Biochemist: The target is a universal stress protein from Chloroflexota: MQRILVPLDGSPLAEAILPYVEELASRLSASVHLVRVVPLARQLATAGMVGSGGIDGISGSDIRAIDEAVAAQMQEARTYLEQQASRLQSRGIKVQWEVRQGGAAEAVIKCALEKNSDLIAISTHGRTGLGRLVFGSVFDRVLRDAGIPVLVVKPTHKGGASASGAAHA

The starting design is a 64-residue minibinder: MSPEEREIMKKIVAIVREFLKVKRELARAGDPEEIERLAKRYRKLFKAISDPDNQVGLYDKVLQ

Co-folded model of the target and the binder:
Amino acid sequence: MQRILVPLDGSPLAEAILPYVEELASRLSASVHLVRVVPLARQLATAGMVGSGGIDGISGSDIRAIDEAVAAQMQEARTYLEQQASRLQSRGIKVQWEVRQGGAAEAVIKCALEKNSDLIAISTHGRTGLGRLVFGSVFDRVLRDAGIPVLVVKPTHKGGASASGAAHA
Amino acid sequence: MSPEEREIMKKIVAIVREFLKVKRELARAGDPEEIERLAKRYRKLFKAISDPDNQVGLYDKVLQ
């Protein structure tokens, strides 16, 4: 059975991969593994605390706020993946999902190796050159380092959302 | 899904199916002549496909 790893981050851009995954999994009788990566606690602290003391200014109340933010993001990611998995399961697709914490590219690569994935399916932004795709840094690393074939979708409109009356991804 | 989108999806599925099959055969191949033949076929499957809303590519670093 072919195993398809699908990184998702909750954005319409990432979700543009899902119609392709649905058709691939159905026609190949493949299983799907959904993964969402939540940033490390230090990355969340930095993003939320553009503060005077930098890292050395972190208090006990700041630590609790960081812990709460991580828990909220983990729960949101879990709920999100359950919803996407339900969509795929309604089409008879065998689906598993997980949330990982860490750097996005590294987590995706490690997940693919641990799950013995046969294909990684991603949607990403990139500048279109004639006959080639140019990707963001996270997905560039996945393409270079995963050692597994990668199906890439680059939406011609932003996020794979409706454009000129087109349906959602 | 429109009939046009469905045709494009069928093409993508067919390319991915063959790509994964040839990749598996390459991993098993021991004969240099067989390896070269499979590698040529694998590179021919490495394509970009445009549909109305998306550009689609299939990549493996072995071929890049």

How does it sit?

Structural biologist: The binder's first helix lies along the target's Pro19 to Leu28 and reaches Pro149. Its residues 56 to 59 form a strand paired with the target's Val150 to Val153. All structures and binding effects here are inferred by computation, not observed.

Biochemist: What does the first candidate, M9L/N54Y, do?

Structural biologist: Binder Met9 touches the target's Pro19, Tyr20 and Glu23, while Asn54 hydrogen-bonds to Tyr20 and meets Val153 and Pro155. Predicted affinity falls. Leucine misses Pro19 and tyrosine finds no lasting partner, so either could be responsible.

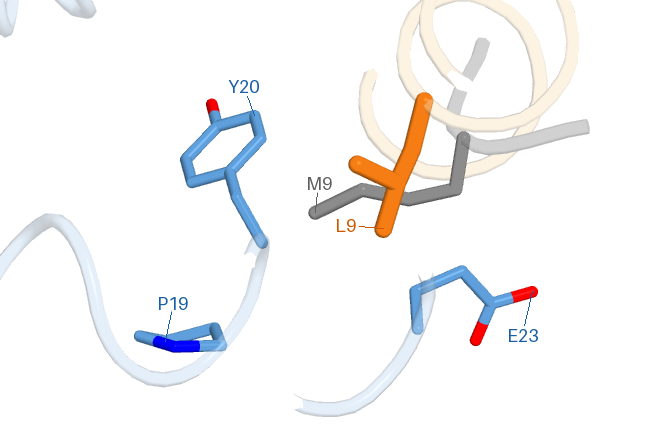
M9L near target Pro19, Tyr20 and Glu23, with the old side chain gray, the new one orange and target residues blue. Each close-up shows one of several predicted models, with close polar atoms joined by dashes; the discussion ignores those that don't recur across predictions.

Biochemist: And R17L?

Structural biologist: Binder Arg17 hydrogen-bonds to the target's Arg27 backbone and touches Leu28. Predicted affinity holds about level, so we keep the starting design. Leucine lies against the target's Leu24, Arg27 and Leu28, perhaps making up for the lost bond.

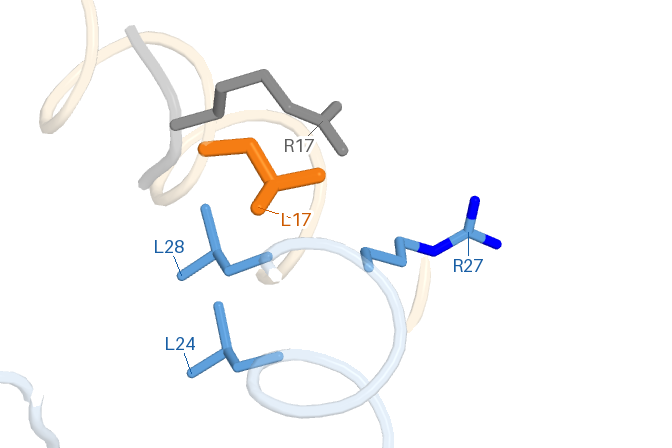
R17L near target Leu24, Arg27 and Leu28.

Biochemist: What about A14S/R17I?

Structural biologist: Binder Ala14 has no regular partner, and Arg17 sits as before. Predicted affinity rises, making this the working design. Ser14 hydrogen-bonds to the target's Arg27, and Ile17 rests against Arg27 and Leu28. Engaging both the polar and greasy parts of an arginine may help, but neither change is isolated.

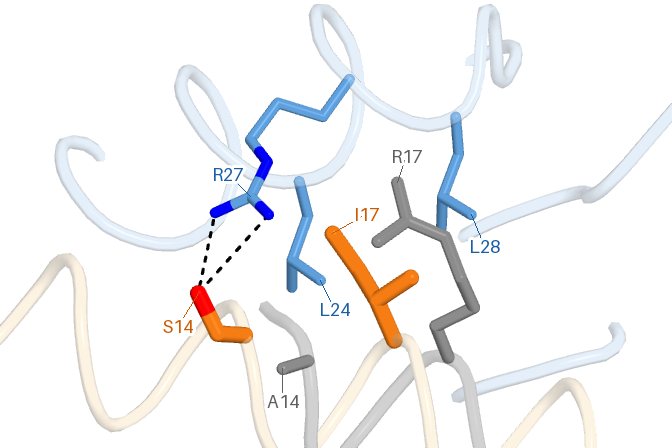
A14S/R17I near target Leu24, Arg27 and Leu28.

Biochemist: Next is M9L/P52M.

Structural biologist: Binder Met9 still spans the target's Pro19, Tyr20 and Glu23, and Pro52 makes no consistent contact. There is a fall in predicted affinity. Leucine again misses Pro19, Met52 only grazes target Val152, and the binder moves, losing Ser14's hydrogen bond. Leucine's shorter reach or the loss of a stiff proline could contribute.

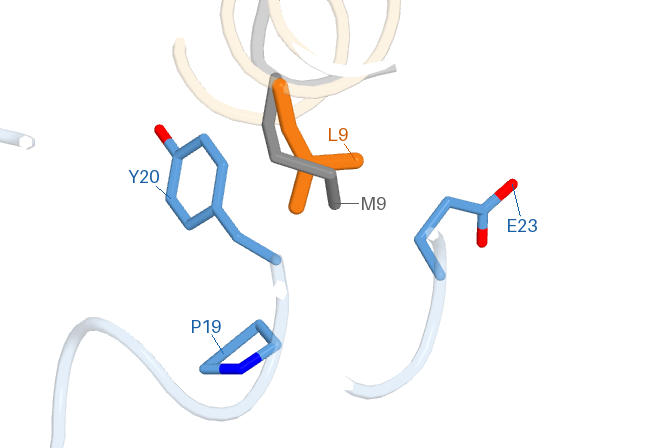
M9L near target Pro19, Tyr20 and Glu23.

Biochemist: How does G57E fare?

Structural biologist: Binder Gly57 pairs backbone to backbone with target Val152. Predicted affinity rises, and the working design takes on the change. Yet Glu57 has no persistent contact. The binder resettles, bringing its Phe46 against target Pro149 and its Ile49 against Leu151. The gain may come from that new fit rather than from the glutamate touching anything.

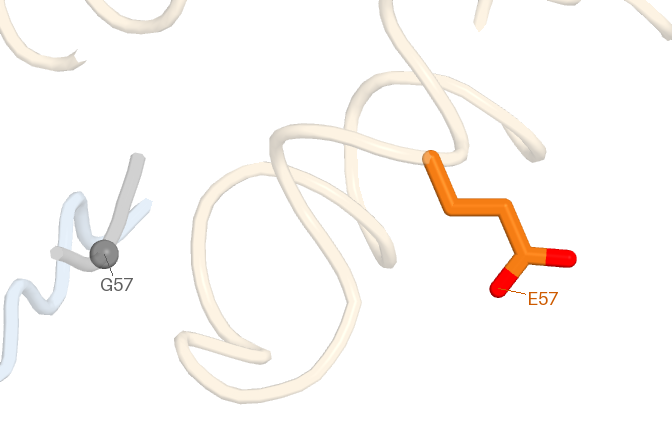
G57E, with the old binder overlaid on the new pose and no target residue near enough to draw.

Biochemist: Then Q55Y?

Structural biologist: In this arrangement, binder Gln55 hydrogen-bonds to the backbone of target Val152. With tyrosine, predicted affinity falls. The ring only brushes the target's Leu151, Val152 and Val153, probably too little to repay the lost bond.

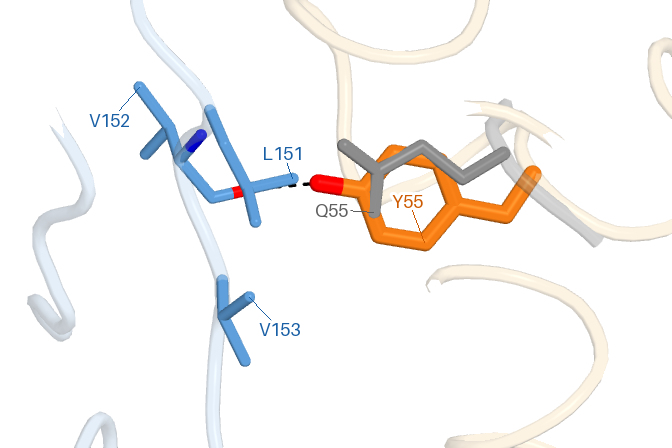
Q55Y near target Leu151, Val152 and Val153.

Biochemist: What happens with F19R/L20V?

Structural biologist: Binder Phe19 rests on target Pro149, and Leu20 on Gln2. Predicted affinity falls sharply. Both replacements keep those partners, but the binder shifts, and its Val16 and Ile49 leave target Leu151. Arginine may cover proline less well than an aromatic ring does, and valine is less suited to a helix than leucine.

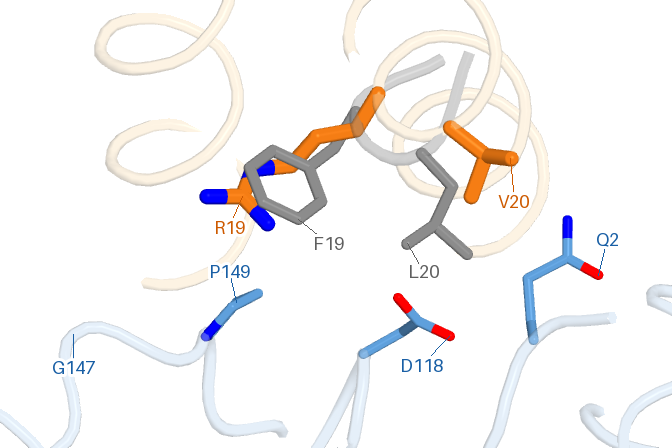
F19R/L20V near target Gln2, Asp118, Gly147 and Pro149, with the old binder overlaid on the new pose.

Biochemist: And F19Y/D53Y?

Structural biologist: Besides Phe19's contact with target Pro149, this involves binder Asp53's salt bridge to Lys154. The fall in predicted affinity is large. Tyr19 stays on Pro149, but Tyr53 meets target Leu133 instead, and the binder moves, breaking Ile49's backbone bond to Val152. The lost charge pair could matter, as could the extra hydroxyl at position 19.

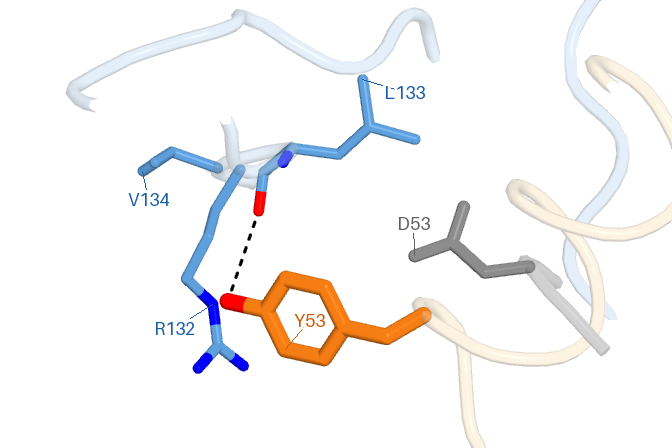
D53Y near target Arg132, Leu133 and Val134, with the old binder overlaid on the new pose.

Biochemist: What of V13W/S50T?

Structural biologist: Binder Val13 nestles among the target's Tyr20, Glu23 and Leu24, while Ser50 skims Val150 and Val152. Predicted affinity falls steeply. Tryptophan touches Glu23 and Arg27 but leaves Tyr20 and Leu24, suggesting it is too bulky for valine's niche. Thr50 gains target Leu143 and a hydrogen bond to Val150's backbone, though its own effect is unknown.

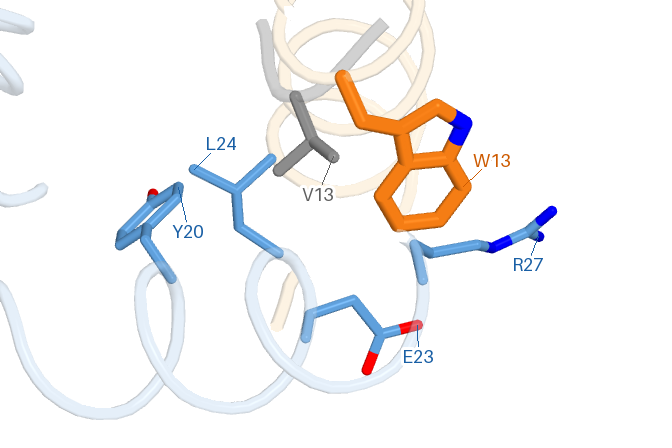
V13W near target Tyr20, Glu23, Leu24 and Arg27.

Biochemist: Now R6E/I12A.

Structural biologist: Binder Arg6 has no settled contact, and Ile12 leans on target Tyr20. Predicted affinity hardly moves, and the working design stands. Glu6 is also unengaged, and alanine still reaches Tyr20, so a large hydrophobic side chain seems dispensable at position 12.

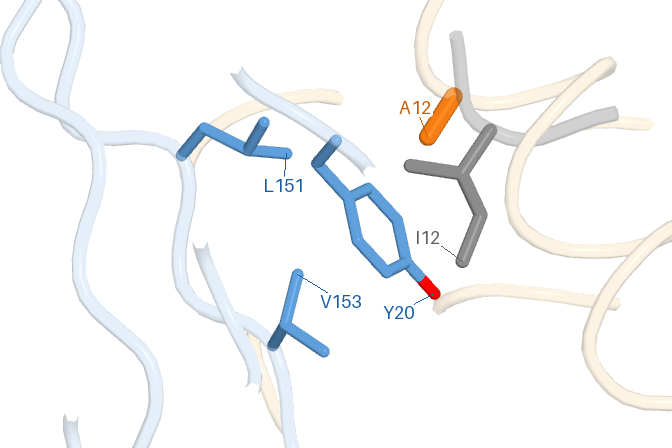
I12A near target Tyr20, Leu151 and Val153.

Biochemist: What does M1Y do?

Structural biologist: Binder Met1 touches target Pro19. This candidate's predicted affinity falls. Tyrosine keeps Pro19 and adds target His157, but binder Met9 loses Glu23 and Leu20 loses Gln2. The ring may disturb how the helix sits.

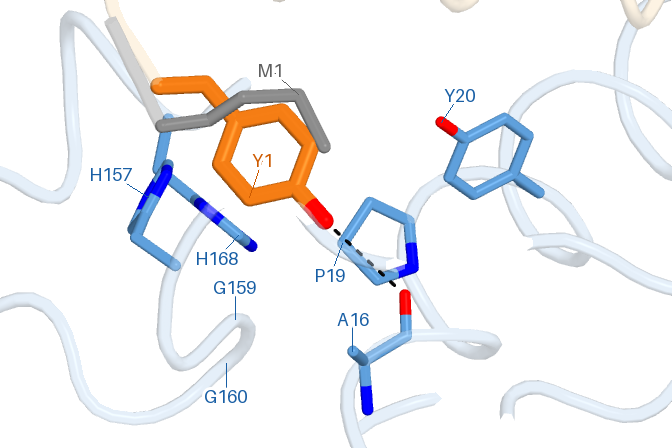
M1Y near target Ala16, Pro19, Tyr20 and His157.

Biochemist: And M9R?

Structural biologist: Binder Met9 now contacts the target's Tyr20 and Glu23. Predicted affinity is essentially unchanged, so methionine stays. Arginine lies along Pro19 and Tyr20 and forms a salt bridge with Glu23. That pairing may only repay the cost of taking the charges out of water.

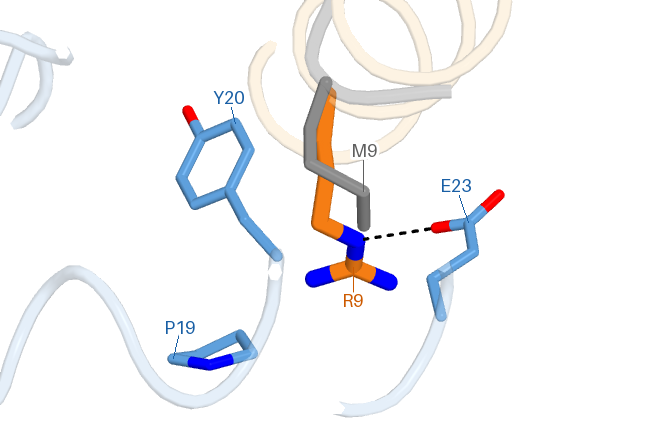
M9R near target Pro19, Tyr20 and Glu23.

Biochemist: How about L20M?

Structural biologist: Binder Leu20 touches target Gln2. Little happens to predicted affinity, and leucine remains. Methionine also reaches the target's Leu28 and Asp118, so a flexible chain seems to fit, but extra contacts alone bring no clear gain.

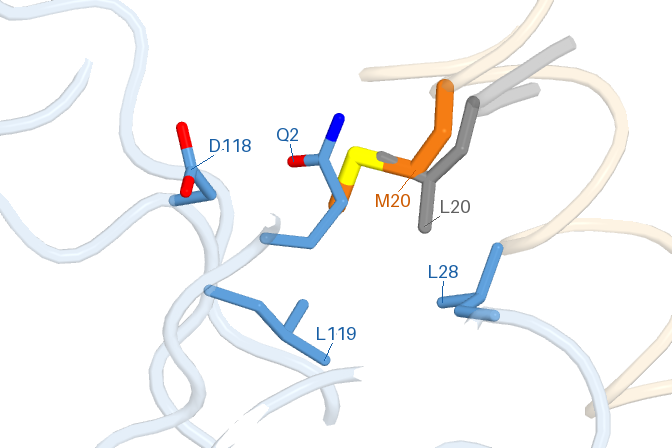
L20M near target Gln2, Leu28, Asp118 and Leu119.

Biochemist: What comes of I12E?

Structural biologist: Binder Ile12 lies against target Tyr20. Predicted affinity rises, and Glu12 enters the working design. It keeps that contact and adds a hydrogen bond to Tyr20, plausibly because a carboxylate suits the tyrosine hydroxyl. The binder also repositions: its Lys10 backbone bonds to target Arg27, Leu20 meets Leu119 and Lys23 returns to Pro149, while Phe46 and Ile49 lose their holds on Pro149 and Leu151. The benefit may therefore be spread out.

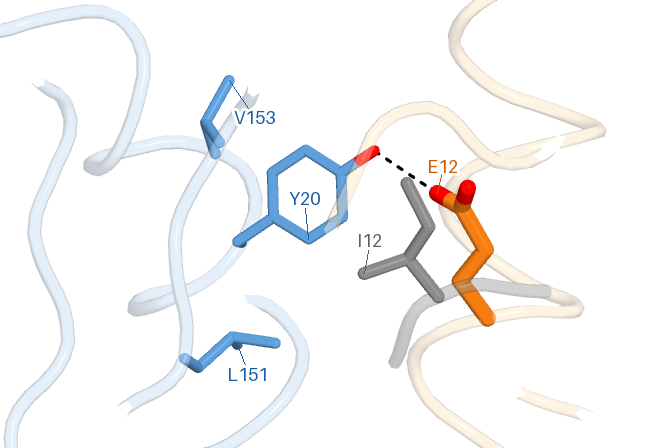
I12E near target Tyr20, Leu151 and Val153.

Biochemist: And N54T?

Structural biologist: Binder Asn54 now hydrogen-bonds through its backbone to target Lys154. Here predicted affinity falls. Threonine makes no lasting contact, and the neighboring Gln55 and Val56 lose the target's Tyr20 and Val153, respectively. Asparagine may allow a loop shape that threonine, like the earlier tyrosine, supports less well.

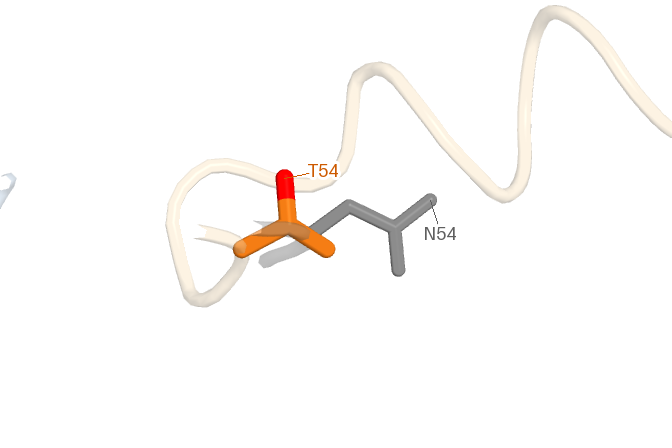
N54T, with no target residue near enough to draw.

Biochemist: What about L20Y/R24T?

Structural biologist: Binder Leu20 sits on target Leu119, and Arg24 grazes the target's Met1 and Gln2. Predicted affinity falls a long way. The new tyrosine trades Leu119 for Gln2, Leu28 and Asp118, bonding to Asp118's backbone, while Thr24 makes no regular contact. The binder's Lys10 and Lys23 lose their partners. A rigid ring may pry at the helix, though threonine could also weaken it.

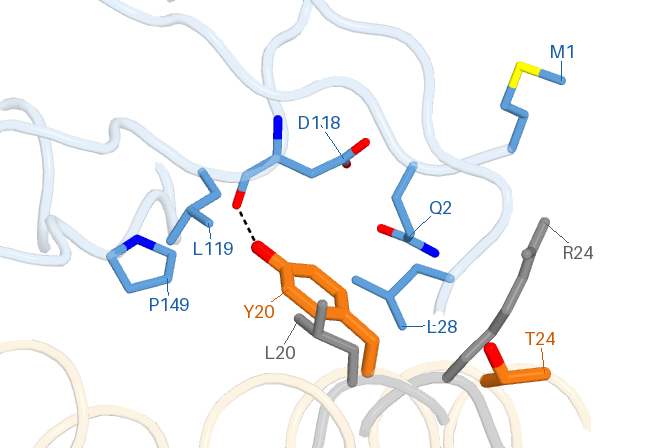
L20Y/R24T near target Met1, Gln2, Leu28, Asp118, Leu119 and Pro149.

Biochemist: And R24K?

Structural biologist: Binder Arg24 has just that light touch on the target's Met1 and Gln2. Predicted affinity stays about the same, so arginine is retained. Lysine brushes the same residues, as expected of a similar side chain at the rim.

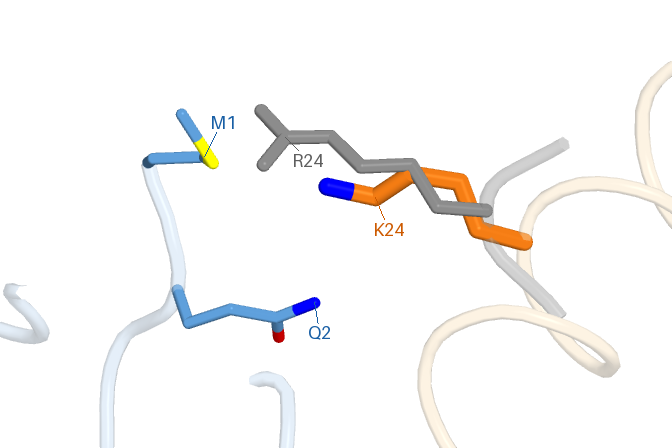
R24K near target Met1 and Gln2.

Biochemist: Which design is best overall?

Structural biologist: The one carrying I12E/A14S/R17I/G57E. Its predicted affinity is far above the start's, and its interface is modelled with confidence. In it, Glu57 pairs with target Val152, as glycine originally did, and also touches Lys154.

Its sequence is: MSPEEREIMKKEVSIVIEFLKVKRELARAGDPEEIERLAKRYRKLFKAISDPDNQVELYDKVLQ

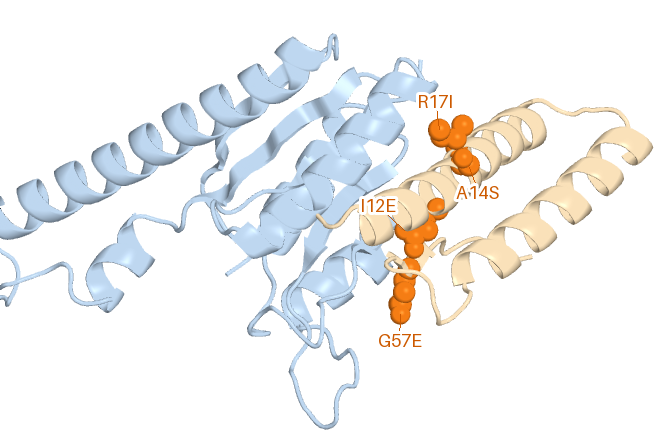
The final complex, with the target pale blue, the binder pale orange and side chains that differ from the start as orange spheres.

Biochemist: So what does this target want from a binder?

Structural biologist: The predictions favor a helix with compact hydrophobic residues, Val13, Val16 and Ile17, covering the target's Leu24 and Leu28, plus Phe19 on Pro149 and Leu20 on Leu119. They favor polar partners alongside: Glu12 and Gln55 for target Tyr20, and Ser14 for Arg27, though serine's benefit is only seen together with Ile17. Binder residues 56 to 59 pair with the target's strand, with glutamate preferred to glycine at 57, Val56 and Leu58 against Leu151, and Tyr59 against Phe135 and Leu143. The loop before them does best with Asn54 and Gln55.

Arginine at binder position 9, methionine at 20 and lysine at 24 appear tolerated without gain. The predictions argue against tyrosine at 1 or 55 and threonine at 54. Leucine at 9, replacements for Phe19, tryptophan at 13, valine or tyrosine at 20 and tyrosine at 53 or 54 also look risky, although each is only seen alongside another change.